# Reading a minibinder interface on a YbaB/EbfC protein

The target was a YbaB/EbfC family DNA-binding protein from Gordonia. Its modelled binding site combined a long helix, largely nonpolar along one face, with a stretch of loops and short helices later in the chain.

Target sequence: MTTADDGLGFDFHELMASAQEQLTAIREVQRRRAQLMAHATVADRTVTVHVNAQGVVIKTEIDPDFLDDHDLEDLSGFVTQAAQQAAAKVAREGEALMESVRRAGAALPSLSEVIDGAPDLRDFAITPEQISTAPPGSAERSTARHPGAGRWT

The starting binder, a helical protein of 90 residues: RLTREELRAFIAVVIEILIELIISEAVTPDMLRDFVDAIADRIGDEEKRTLIRIINDAFERVYREVVLTPRQRRRLDRLQEEAVRIVRSR

All structures and binding changes described here were predicted by computer, not measured.

At the start, the binder's first helix lay along target L15, M16, A19, L23 and I26, and binder E16 and E20 formed salt bridges with target R27. The second helix rested against target L111, A118, P119 and F124. Each mutant was made from, and compared with, the parent sequence, meaning the best design up to that point.

## 1. Mutant E25K

E25K was probably indistinguishable from the parent sequence in predicted binding. Binder E25, in the loop after the first helix, had no consistent partner on the target, and the lysine found none either, although the binder shifted in the model. Reversing a charge often matters little when the side chain is not engaged. The replacement was not kept.

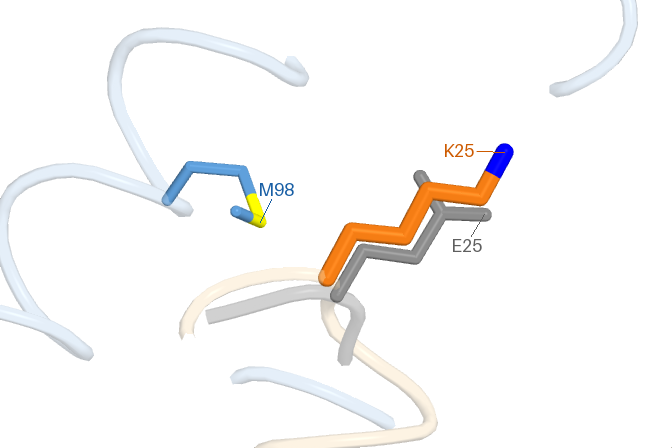
Binder E25K near target M98, with the old side chain in gray, the new one in orange and the target in blue. Here and below, any dashes link polar atoms that lie close in one sampled model; the text follows the consensus of the predictions, so the two can differ.

## 2. Mutant I17R

Introducing I17R gave looser predicted binding. Binder I17, on the first helix, had nestled against target A19 and L23. With arginine there, the binder could not be placed reliably, so its new contacts were unknown. A long, charged side chain was probably a poor match for this nonpolar patch, where it would shed water without an obvious countercharge. The parent sequence retained I17.

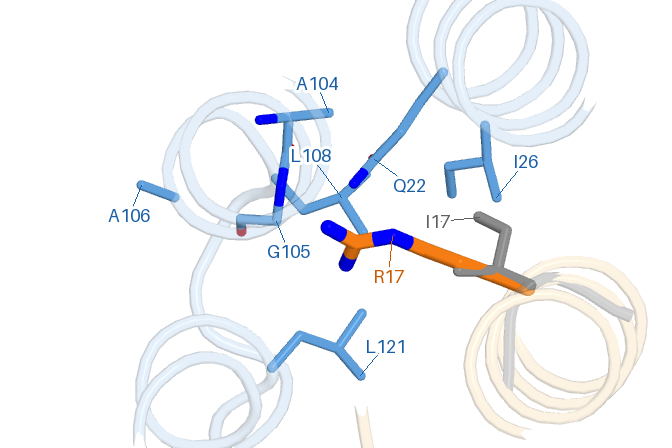
Binder I17R, overlaid on the parent's pose, among target Q22, I26, L108 and L121.

## 3. Mutant E16Y

For E16Y, the prediction was a loss of affinity. Binder E16, also on the first helix, had leaned on target L23 while pairing with target R27. The tyrosine mutant had no dependable bound arrangement. Tyrosine can cover a leucine but cannot supply glutamate's negative charge, so losing the salt bridge was a plausible cause, as was the added bulk. E16 stayed.

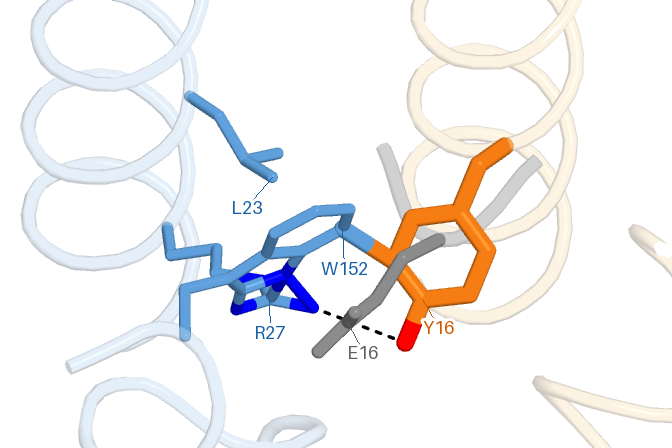
Binder E16Y with target L23, R27 and W152.

## 4. Mutant R1Y and I17V

R1Y with I17V was likely a setback for modelled binding. Binder R1, at the start of the chain, had only grazed target D5, whereas I17 sat within the interface against target A19 and L23. The mutant's placement was too uncertain to read contacts from. Valine is one carbon smaller than isoleucine and may have left a gap, but the effects of the two replacements could not be separated. Both were dropped.

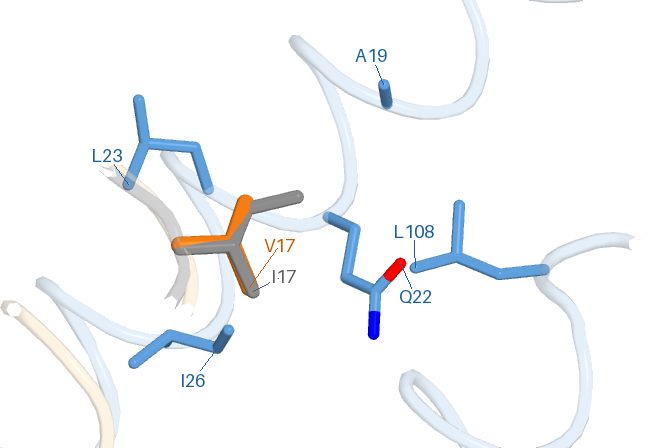
Binder I17V, overlaid on the parent's pose, beside target A19, L23, I26 and L108.

## 5. Mutant V13E

V13E was predicted to bind more loosely than the parent sequence. Binder V13, on the first helix, had fitted against target M16 and A19, and no trustworthy complex emerged with glutamate in its place. Neither target side chain can balance a carboxylate, so the cost of burying a charge was the likely problem. V13 was retained.

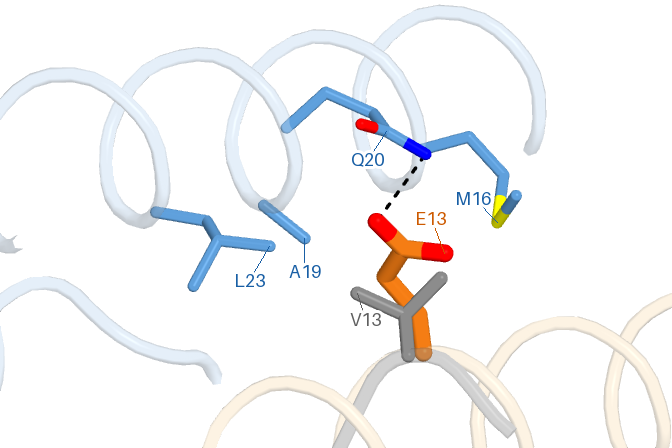
Binder V13E with target M16, A19, Q20 and L23.

## 6. Mutant M31Y

With M31Y introduced, computed binding held steady. Binder M31, on the second helix, had rested on target F124. Tyrosine preserved that contact and added a hydrogen bond to the backbone of target D123, while the binder moved. A new hydrogen bond need not be a net gain, since both partners give up bonds to water to form it. The parent sequence was unchanged.

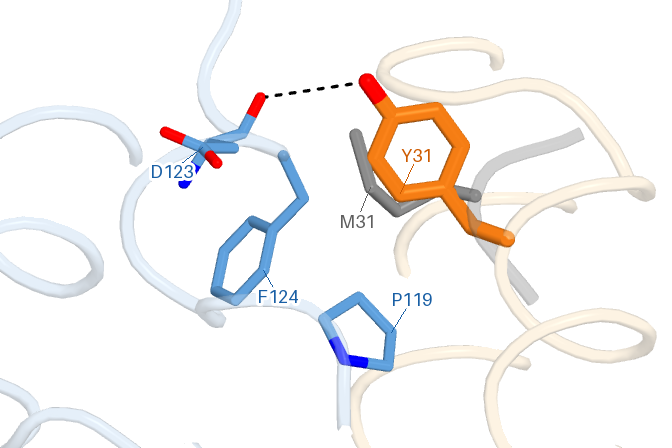
Binder M31Y beside target P119, D123 and F124.

## 7. Mutant S24L

S24L registered a large predicted gain in affinity. Binder S24, at the end of the first helix, had only brushed target Q30 and M98. Leucine reached target V29, Q30 and V101, and the binder settled into a different position, with a backbone hydrogen bond between L24 and target R33. The larger, nonpolar side chain probably filled a hydrophobic recess that serine had left open. This mutant became the parent sequence.

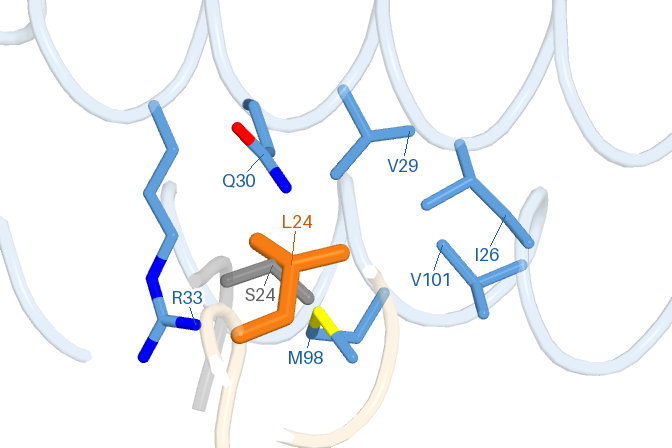
Binder S24L among target V29, Q30, R33, M98 and V101.

## 8. Mutant L24H

L24H was likely a severe setback for computed binding. Where the binder's leucine had fitted against target V29, Q30 and V101, histidine left the whole docking arrangement in doubt. Histidine has comparable bulk but is flat and polar. Taken with the serine result, this suggested that the site favored a side chain both sizeable and nonpolar. L24 was kept.

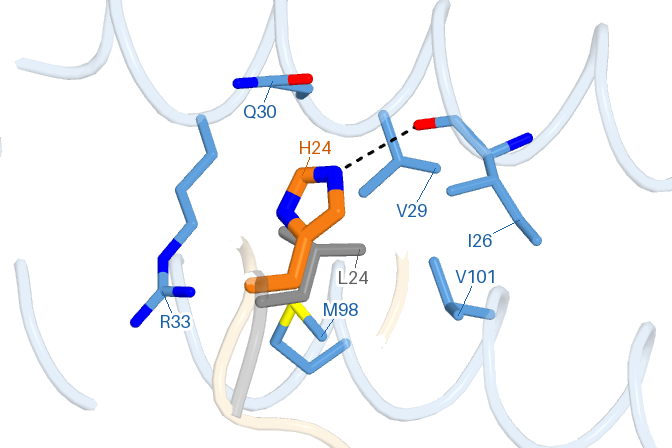
Binder L24H among target I26, V29, Q30, M98 and V101.

## 9. Mutant E6L and R75K

E6L with R75K was predicted to bind far more loosely than the parent sequence. Binder E6, early in the first helix, had touched target F12; leucine kept that contact and added target H13. Binder position 75, on the fourth helix, had no consistent partner as either arginine or lysine. The binder shifted, and its R42 gained a salt bridge with target D116.

These contacts did not explain the loss, and neither replacement could be blamed alone. Both were discarded.

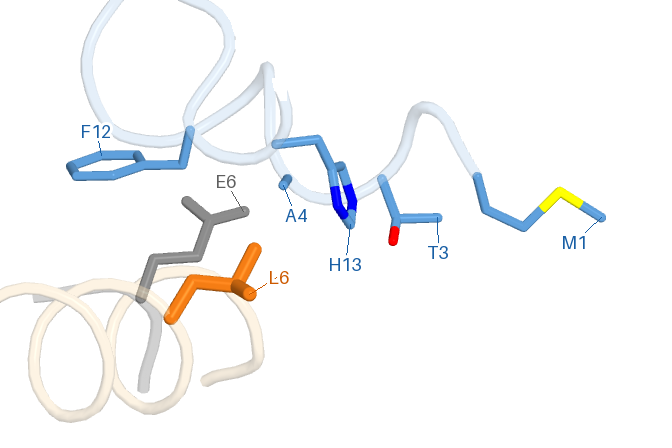
Binder E6L near target M1, T3, A4, F12 and H13.

## 10. Mutant E65Q

Introducing E65Q left expected binding about level. Binder E65, on the third helix, had lain against target R27, and glutamine formed a hydrogen bond with the same residue. Elsewhere, binder R75 gained a hydrogen bond to the backbone of target R151. The negative charge at position 65 appeared dispensable, despite the neighboring arginine. The replacement was not carried forward.

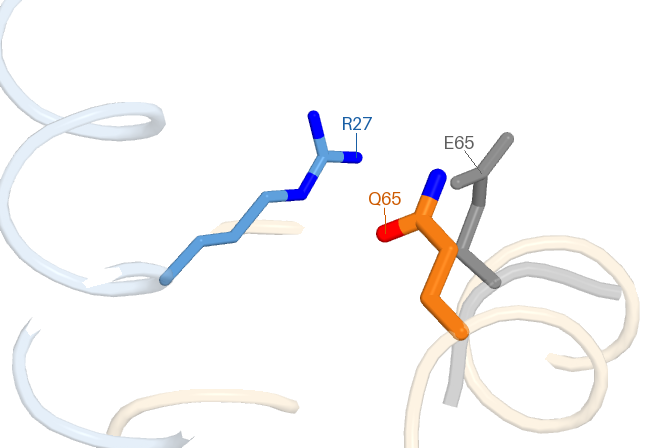
Binder E65Q beside target R27.

## 11. Mutant V66A

For V66A, the prediction was a gain in affinity. Binder V66, in the loop after the third helix, had pressed against target Q30, which alanine hardly reached. However, neighboring binder V67 gained a backbone hydrogen bond with Q30 and a contact with target A34, and binder E20 now packed against target R27. Trimming the branched side chain may have let its neighbors settle closer. V66A joined S24L in the parent sequence.

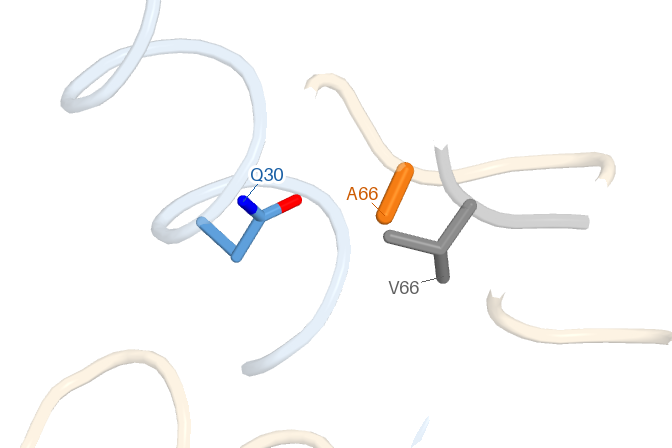
Binder V66A beside target Q30.

## 12. Mutant E6Q

E6Q was likely a wash for predicted binding. Glutamate and glutamine at binder position 6 both lay against target F12. The two have nearly the same shape, and this contact apparently did not depend on charge. E6 remained.

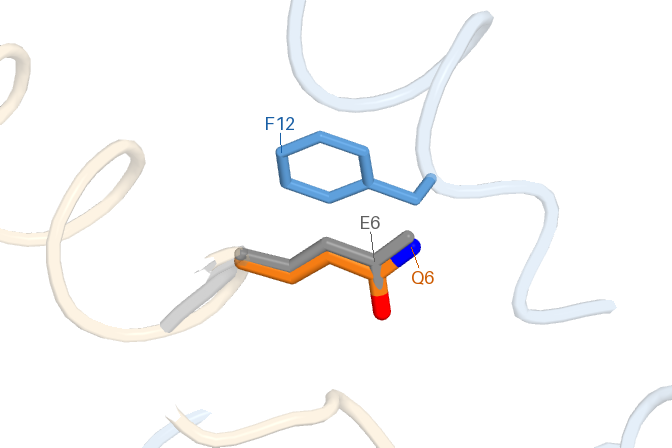
Binder E6Q beside target F12.

## 13. Mutant R75E

R75E was probably no different from the parent sequence in modelled affinity. In this parent, binder R75 lay against target W152 and hydrogen-bonded to the backbone of target R151. Glutamate maintained neither interaction. Those contacts, near the end of the target chain, had been absent from some earlier models and probably contributed little. R75 stayed.

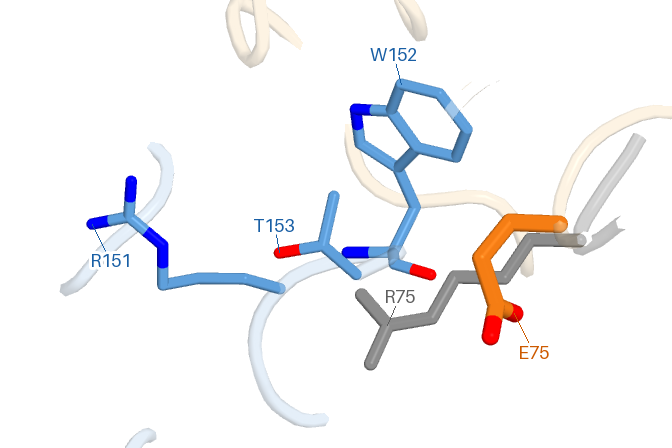
Binder R75E with target R151, W152 and T153.

## 14. Mutant E6A

With E6A introduced, predicted binding stayed about the same. Alanine still touched target F12, as glutamate had, and binder F10 now reached it too. Binder L7 lost its contact with target I115, and binder E20 lost its salt bridge with target R27. Position 6 seemed not to need a long side chain, and the E20 salt bridge may have been expendable or offset by other changes. E6A was not adopted.

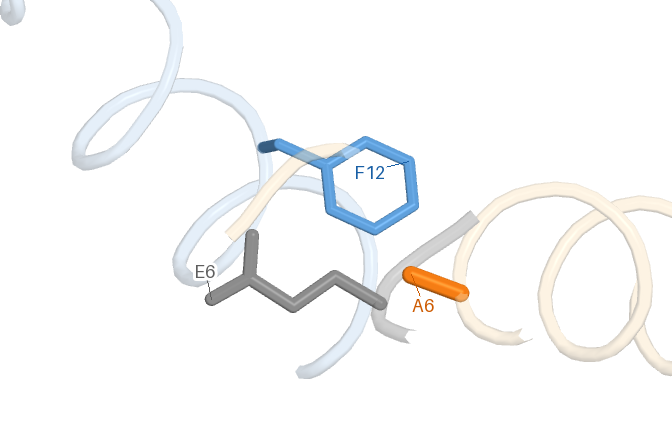
Binder E6A beside target F12.

## 15. Mutant E20Y and E65Y

E20Y with E65Y registered a predicted gain in affinity. On the first helix, binder E20 had touched and formed a salt bridge with target R27; tyrosine instead spread across target L23, I26, R27 and Q30. Binder position 65 exchanged its contact with R27 for a backbone hydrogen bond with target R31.

Farther away, binder A26 and T28 formed backbone-to-backbone hydrogen bonds with target I126 and F124, respectively, and T28 also rested on I126. Binder L7, I17 and L24 lost their respective contacts with target I115, A19 and V29. Broad aromatic packing may have outweighed the lost salt bridge, but neither tyrosine was tested alone. Both were carried forward.

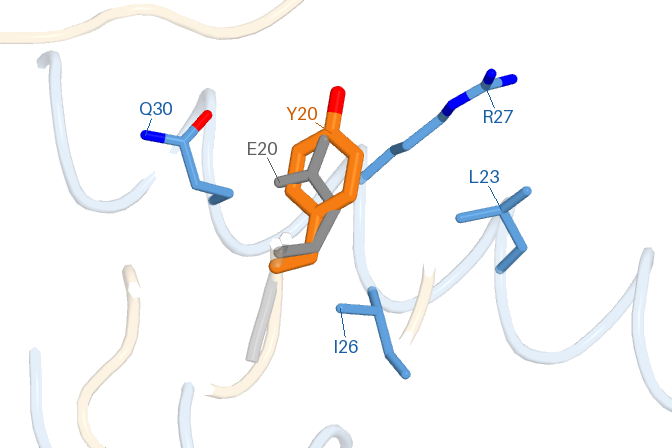
Binder E20Y with target L23, I26, R27 and Q30.

## What this target wants from a binder

The best design carried E20Y, S24L, E65Y and V66A. It was predicted to bind far better than the start, with a confidently modelled interface.

Final sequence: RLTREELRAFIAVVIEILIYLIILEAVTPDMLRDFVDAIADRIGDEEKRTLIRIINDAFERVYRYAVLTPRQRRRLDRLQEEAVRIVRSR

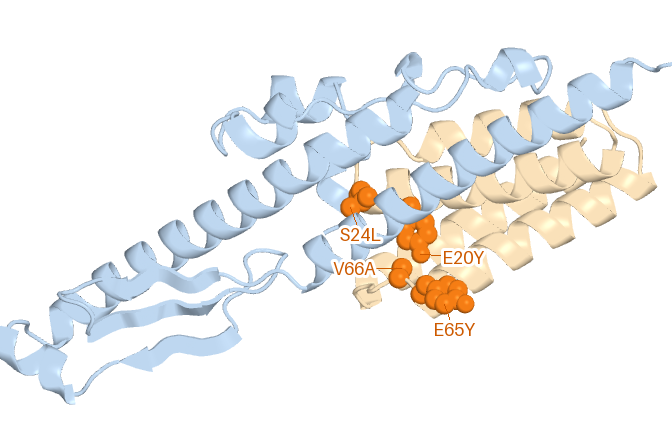
The final complex, with the target in pale blue, the binder in pale orange and the side chains that differ from the start as orange spheres.

The predictions favored a nonpolar face on the binder's first helix: V13 against target M16 and A19, I17 against target L23 and L108, and especially L24 against target Q30, M98 and V101. Beside that face, they favored an acidic E16 paired with target R27. Tyrosines at binder positions 20 and 65 were favored as a pair, as was a small residue at 66. Binder F10, M31 and F35 covered the target's stretch from L111 to F124, although only M31 was varied, and it tolerated tyrosine.

The predictions disfavored charge at binder positions 13 and 17, tyrosine at 16 and polar side chains at 24, along with the combinations R1Y with I17V and E6L with R75K. Single replacements at positions 6, 25 and 75 made little difference in the parents where they were tried.